Client: The target is a GpW family protein from Pseudomonadota: MATIDERIAALEDAIATGAKKVIFHSGGTRREVEYHSLKDVREALNDLRARKSGRSRTILAALD

The starting nanobody is: DVQLVESGGGLVQPGGSLRLSCAASGRSVSDLLTGWFRQAPGKAREFVVAIGPNIRFKDAVSLEGRFTISRDNAKNTVYLQINSLRPEDTAVYYCASPDDYDDDTVYEPEDYDYWGQGTLVTVSS

This is the structural model for those sequences.
């Protein structure tokens, strides 16, 4: 699987270049995620950044 | 609570095309992630392509450009168009949907909760 850092970098590069397609390698295979808009790419980036910190998943589980 | 029914499989010649349908009930396909998997004889079920509300997922199989996924919200149906069919495309094709997903869980059949019964595609050799 691509690391969370690799996925974040790919999304950052997509935003910088205006691309809605994000390409990375996972499990030895090339994978492509195509978003509808750059807004959706930015939302995915924000979610990954929160996941890297552990805050959104850990905090939501604790608030159950 | 989500039910999926595949159709459109059959016997086709190499180089031909086929459109598979995945009719959903219980929830709108506009709110679901719907994935297509295939299982050839003697092989594990493998991911082909998936479509969600604002997102598409592709990997080595679908990146060849022969597989196109689409959605018809009015018919609550997801389609898989397969072009330039080859004998190695012979498999049972399944559509599936998870209750919830992450970008890294959509490729694994074990992370999908609802499955259709499958539709057989046979490409003559």
């Amino acid at each position: 699987m691509a690391t969370i850092d690799e996925r974040i970098a790919a999304l950052e590069d997509a935003i910088a270049t205006g691309a809605k397609k994000v390409i990375f390698h996972s499990g030895g295979t090339r994978r492509e995620v195509e978003y509808h808009s750059l807004k959706d790419v930015r939302e995915a980036l924000n979610d990954l950044r929160a996941r890297k910190s552990g805050r959104s998943r850990t905090i939501l589980a604790a608030l159950d | 609570d989500v039910q999926l029914v595949e159709s459109g499989g059959g016997l086709v010649q190499p180089g031909g095309s086929l459109r598979l349908s995945c009719a959903a009930s219980g929830r709108s396909v506009s709110d679901l992630l719907t994935g297509w998997f295939r299982q050839a004889p003697g092989k594990a079920r493998e991911f082909v392509v998936a479509i969600g509300p604002n997102i598409r997922f592709k990997d080595a199989v679908s990146l060849e450009g022969r597989f196109t996924i689409s959605r018809d919200n009015a018919k609550n149906t997801v389609y898989l168009q397969i072009n330039s069919l080859r004998p190695e495309d012979t498999a049972v094709y399944y559509c599936a949907s998870p209750d919830d997903y992450d970008d890294d869980t959509v490729y694994e059949p074990e992370d999908y909760d609802y499955w259709g019964q499958g539709t057989l595609v046979t490409v003559s050799s």

Consultant: Every structure and outcome here is a computed prediction, and real binding may differ.

Client: Numbering the nanobody sequentially, what does I55A in CDR2 do?

Consultant: It comes out ahead in the prediction and becomes the template. Isoleucine lay against target V33 and Y35. Alanine keeps Y35, and the backbones of binder A55 and G52 now hydrogen-bond to target H36, perhaps because a smaller side chain lets the loop settle closer.

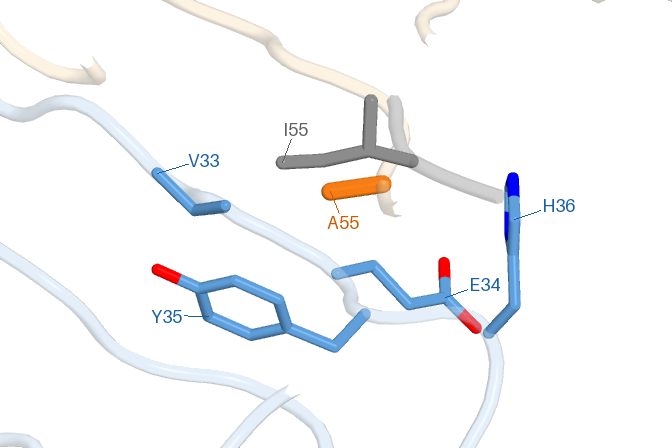
I55A near target V33, E34, Y35 and H36, with the old side chain gray, the new orange and target residues blue. Dashes in these pictures mark polar contacts in a single prediction; the description keeps to bonds found in a majority of the models.

Client: And G52A, also in CDR2?

Consultant: Predicted binding is much weaker. Glycine's backbone bonded to target H36, but with alanine no reliable placement emerges. The loop may need glycine's flexibility or lack room for a methyl group.

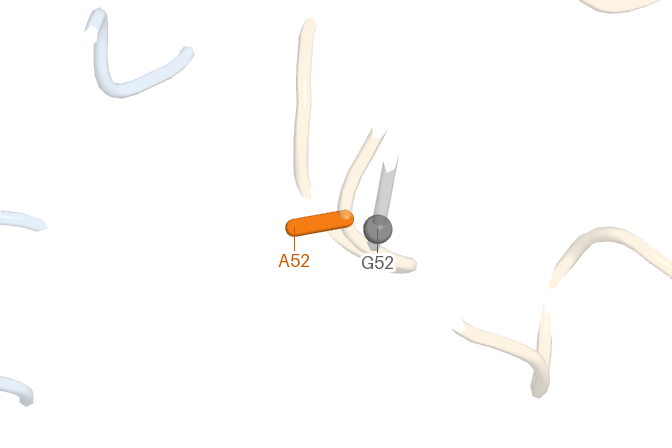
G52A, with the variant laid onto the template's pose.

Client: What about D103F/D104F in CDR3?

Consultant: Predicted affinity increases greatly, making this the template. The aspartates gave a hydrogen bond to target Y35 and a salt bridge to R7. Now F103 nestles among target R7, L11, F24, V33 and L48, while F104 covers M1, A2, R7, F24 and S26. Burying this largely nonpolar patch probably outweighs the lost polar bonds, including those from binder G52 and A55 to target H36.

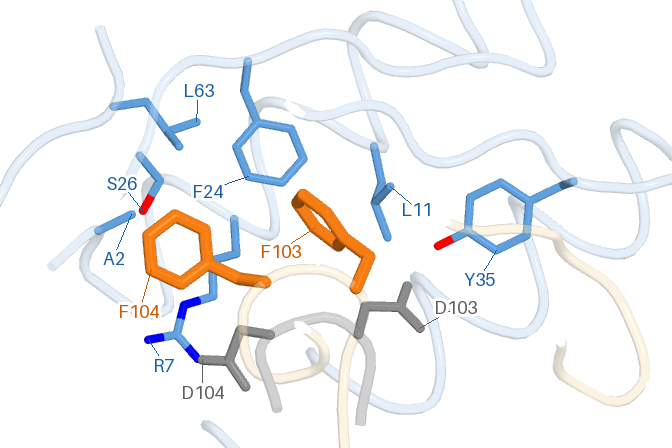
D103F/D104F near target A2, R7, L11, F24, S26 and Y35.

Client: How does Y101V in CDR3 fare?

Consultant: It falls far behind in the prediction. Tyrosine's backbone hydrogen-bonded to target R51; valine makes no lasting contact, and binder D102 loses target R7 and L48. The tyrosine side chain may help shape the loop.

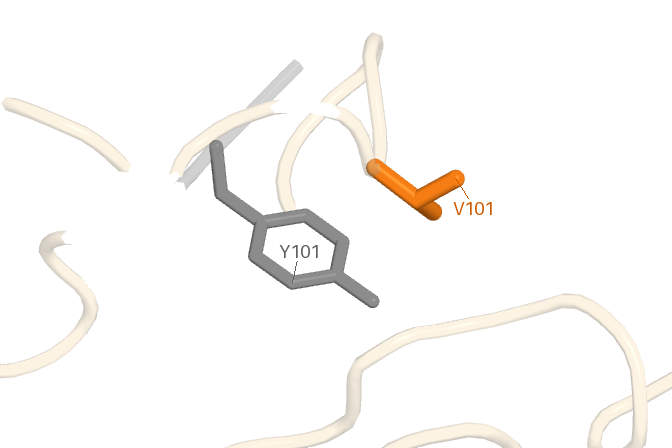
Y101V, with the old binder laid onto the new pose.

Client: And A55L/Y101S?

Consultant: The pair is predicted to be very harmful. The template's contacts here, A55 with target Y35 and Y101 with target R51, give way to an uncertain arrangement. Leucine could crowd CDR2 or serine loosen CDR3, but their effects cannot be separated.

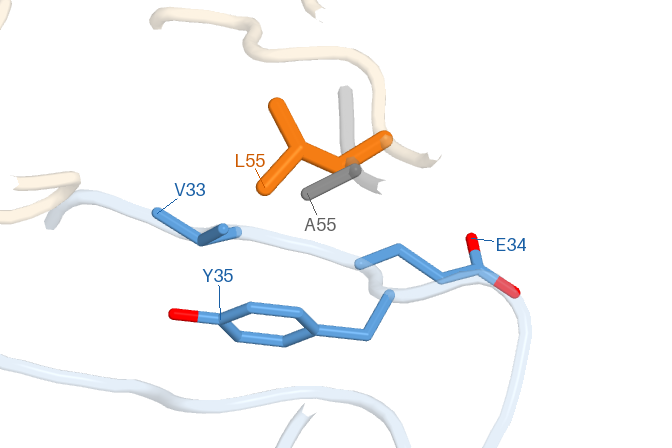
A55L beside target V33, E34 and Y35.

Client: What happens with K58S/F103D?

Consultant: This candidate is far inferior by the score. Serine, in CDR2, preserves the backbone bond to target E32. Aspartate trades phenylalanine's nonpolar contacts for target Y35, and binder F104 slips off target M1, A2 and S26. That points toward position 103, without clearing K58S.

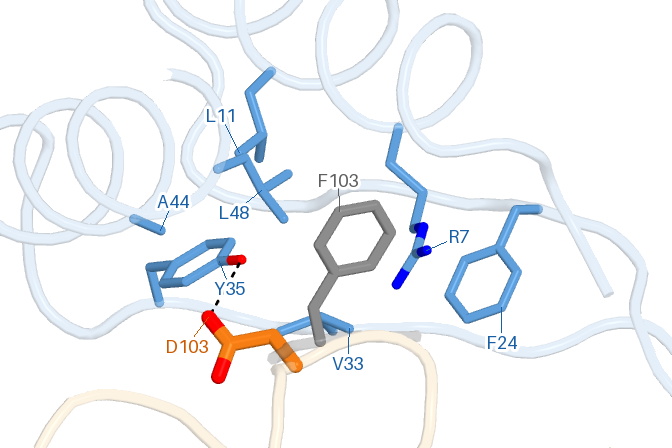
F103D amid target R7, L11, F24, V33, Y35 and L48.

Client: What does Y101P do?

Consultant: Predicted affinity decreases sharply. The backbone bond to target R51 disappears and the binder shifts, with D102 losing target R7 and L48, and F103 losing target L11. As with valine, removing tyrosine seems to unsettle the neighboring residues.

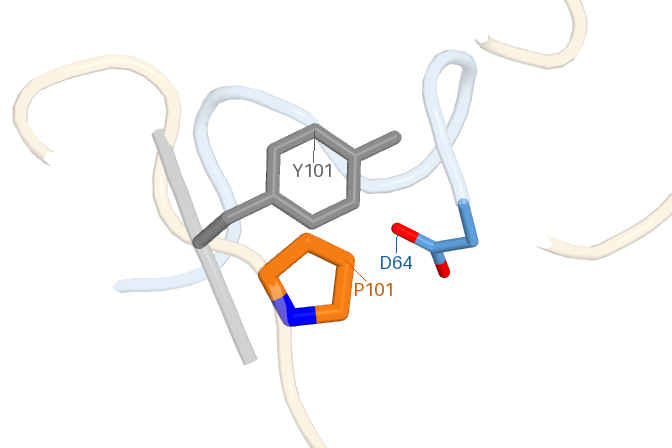
Y101P near target D64, with the old binder laid onto the new pose.

Client: How about K58D/Y107F?

Consultant: It is superior by the score and becomes the template. Position 58 keeps its backbone bond to target E32. In CDR3, F107 still rests against target F24 and R31, but lacks tyrosine's hydrogen bond to the E32 backbone. These contacts don't explain the gain, and neither mutation can take sole credit.

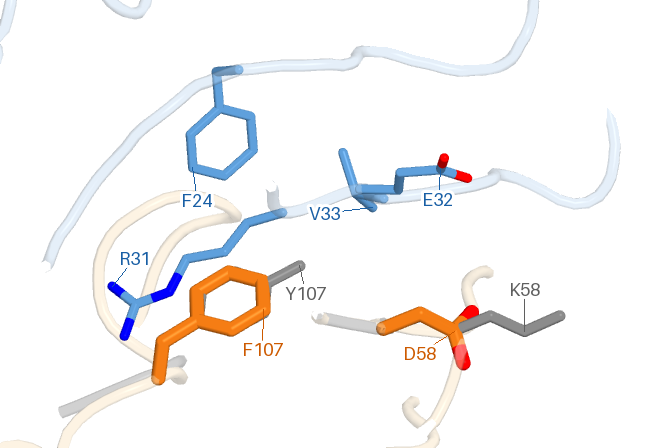
K58D/Y107F beside target F24, R31, E32 and V33.

Client: And D58G/F104D?

Consultant: Predicted binding is far weaker. Glycine retains the backbone bond to target E32. Aspartate replaces the ring's broad coverage with a salt bridge to target R7 and a hydrogen bond to A2, still touching F24. Elsewhere, binder A60 and L63 lose target R30, and binder D100 loses target R51. Both a looser strand and reduced burial could contribute.

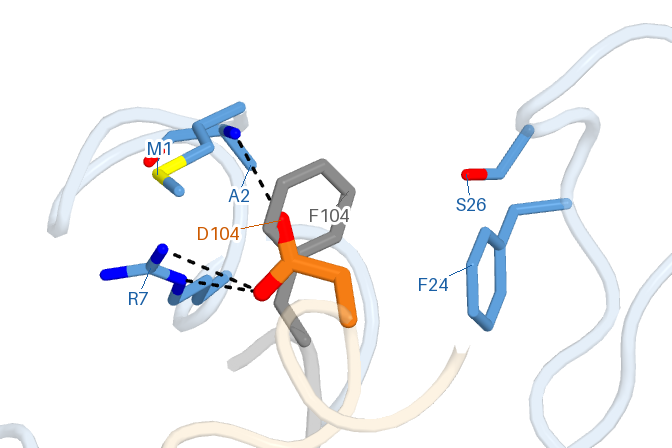
F104D near target M1, A2, R7, F24 and S26.

Client: What about F107I/E108T in CDR3?

Consultant: It comes out far behind in the prediction, with no dependable bound structure. F107 lay against target F24 and R31, and E108 formed a salt bridge with R31. Removing the ring, the charge or both may cost the binder its hold on that arginine.

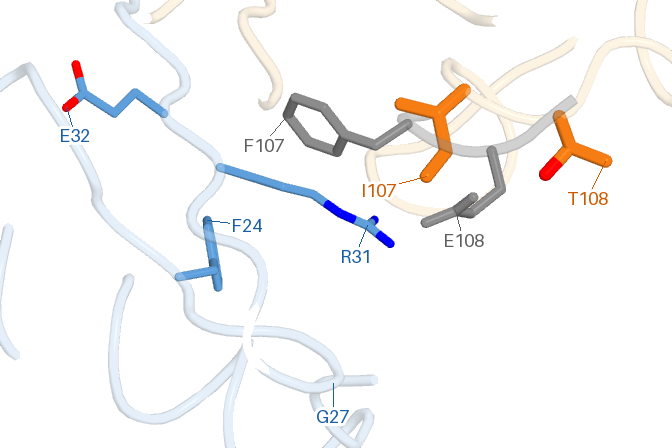
F107I/E108T near target F24, G27, R31 and E32.

Client: How does D102W in CDR3 do?

Consultant: It is predicted to be very harmful. Aspartate paired with target R7 and touched L48. Tryptophan reaches target I4, L48 and R51 but forfeits the salt bridge, while binder F103 loses target F24 and F104 loses target A2 and S26. Its bulk probably displaces both rings.

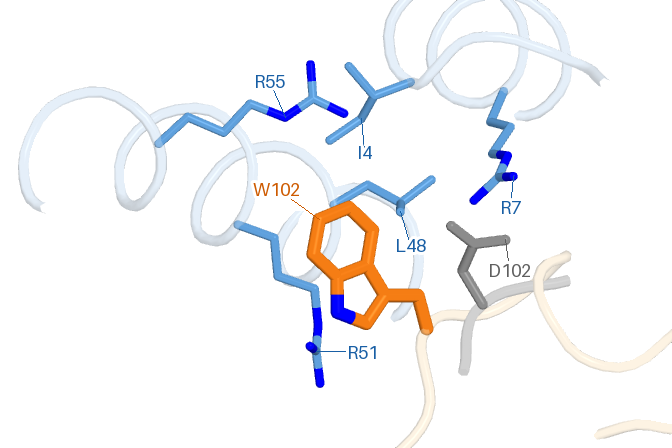
D102W among target I4, R7, L48, R51 and R55.

Client: And N54R in CDR2?

Consultant: Predicted affinity decreases. Arginine keeps asparagine's backbone bond to target H36 and contact with D40, and adds salt bridges to target E43 and D47. The contacts don't explain the decline, though exposed salt bridges often barely repay the cost of shedding water.

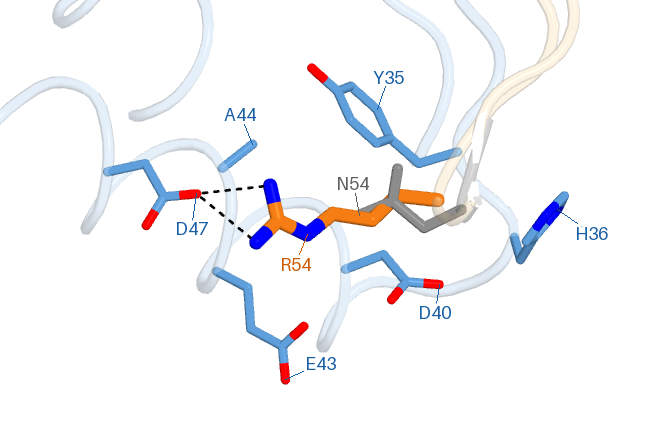
N54R near target H36, D40, E43 and D47.

Client: What comes of F104L/T105Q in CDR3?

Consultant: By the score, it is much inferior. Leucine keeps target R7 and F24 and gains V33, but gives up A2 and S26. Glutamine leans on target R7, which threonine only grazed. Binder F103 loses target R7 and F24, suggesting that its fit depends on its neighbors.

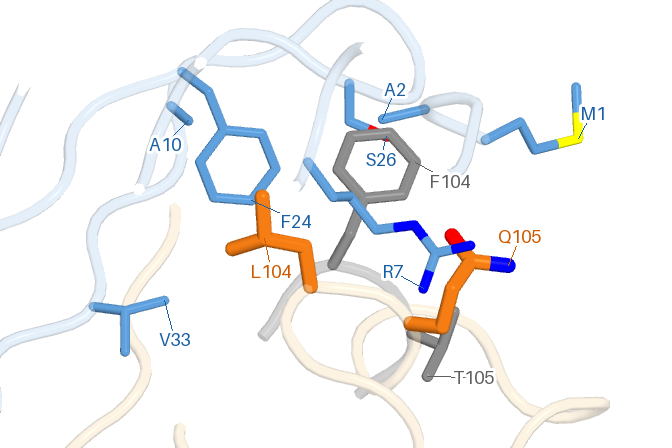
F104L/T105Q near target A2, R7, F24, S26 and V33.

Client: And F103Y?

Consultant: It is predicted to be harmless, with about the same result, so the template stays. Tyrosine keeps phenylalanine's contacts and adds a hydrogen bond to the backbone of target R7. The shared ring appears to be what matters.

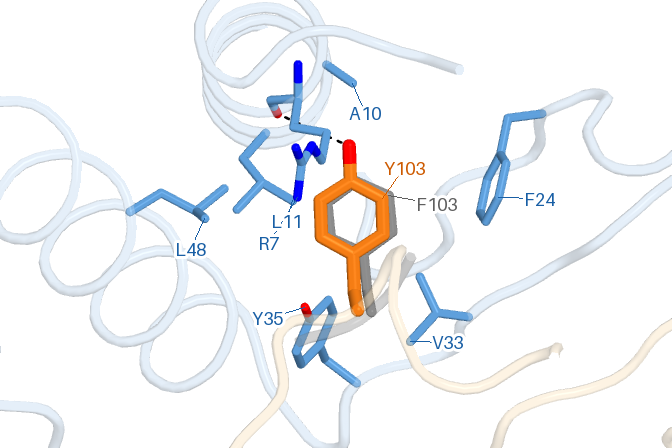
F103Y amid target R7, L11, F24, V33 and L48.

Client: What about N54F/F103I?

Consultant: Predicted binding weakens greatly. F54 maintains asparagine's contacts with target H36 and D40. Isoleucine exchanges the ring's contacts for target Y35 alone, and binder F104 loses target A2 and S26. A short, branched side chain may fill the site poorly, though N54F could share the blame.

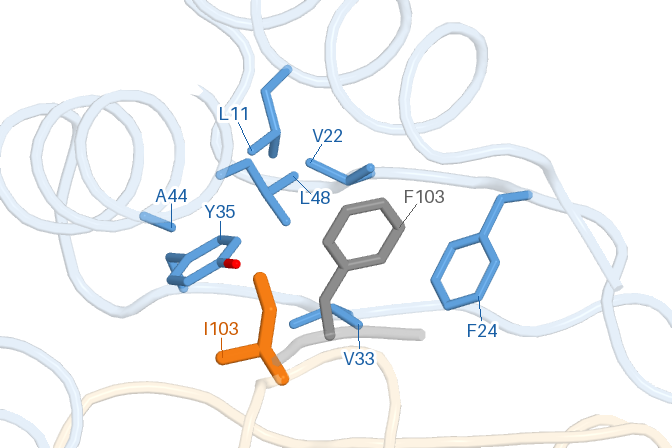
F103I near target L11, F24, V33, Y35 and L48.

Client: How does R56G/F103L fare?

Consultant: It comes out behind in the prediction. Glycine, in CDR2, keeps the backbone bond to target E34. Leucine holds target L11, F24 and V33 and adds V22, but misses R7 and L48. It may be only a partial substitute for the ring, or glycine may loosen the strand.

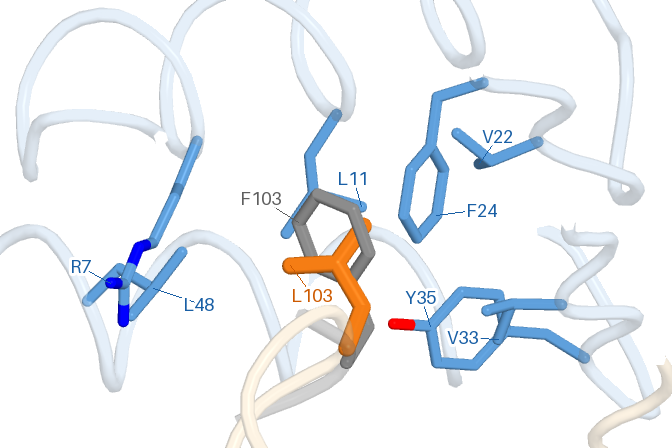
F103L among target R7, L11, V22, F24, V33 and L48.

Client: And P53S/F103D?

Consultant: The pair is predicted to be harmful. Proline, in CDR2, only brushed target H36, and serine has no persistent partner. Aspartate again turns to target Y35. Binder F104 leaves target A2 and S26 for L11, V22 and L48, perhaps partly filling the vacated space.

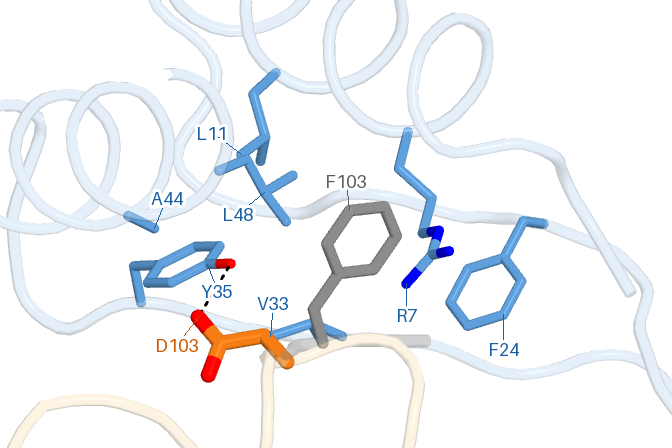
F103D near target L11, F24, V33, Y35 and L48.

Client: What does F104L do alone?

Consultant: Predicted affinity decreases steeply. Leucine still touches target R7 and F24 but loses A2 and S26. With no other mutation involved, this suggests that the position needs phenylalanine's broad, flat ring, beyond mere hydrophobicity.

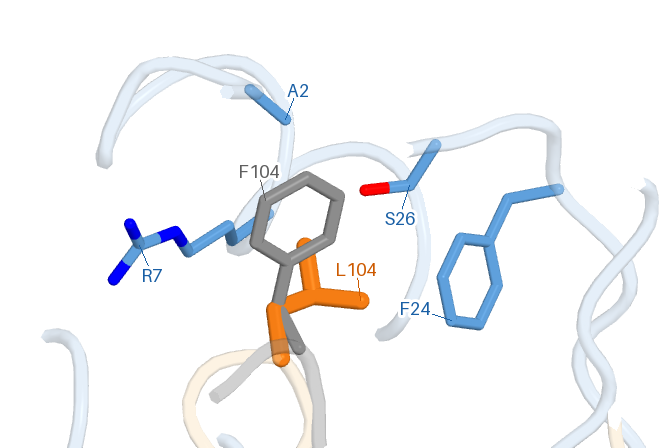
F104L beside target A2, R7, F24 and S26.

Client: Which design is best overall?

Consultant: The template carrying I55A/K58D/D103F/D104F/Y107F comes out far ahead of the start in the prediction, with a confidently modelled interface: DVQLVESGGGLVQPGGSLRLSCAASGRSVSDLLTGWFRQAPGKAREFVVAIGPNARFDDAVSLEGRFTISRDNAKNTVYLQINSLRPEDTAVYYCASPDDYDFFTVFEPEDYDYWGQGTLVTVSS

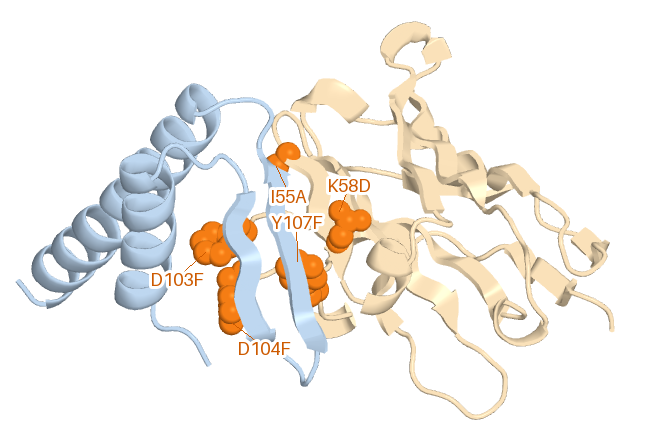
The final complex, with the target pale blue, the binder pale orange and side chains that differ from the start as orange spheres.

Client: What does this target want from a binder?

Consultant: The predictions favor aromatic rings over the patch around target R7, L11, F24, V33 and L48: phenylalanine or tyrosine at binder 103, and phenylalanine at 104, reaching target A2 and S26. Around them, acidic binder residues meet target arginines, D100 with R51, D102 with R7 and E108 with R31. Binder F107 lies against target F24 and R31, and Y101 appears to support the loop.

They also favor backbone pairing from binder 54, 56, 58 and 60 to target H36, E34, E32 and R30, with glycine at binder 52 and a small side chain at 55.

They disfavor replacing binder G52 or Y101, adding bulk at 102, arginine at 54, and aliphatic or acidic substitutes for the rings at 103 and 104, though at 103 these appear only alongside other mutations.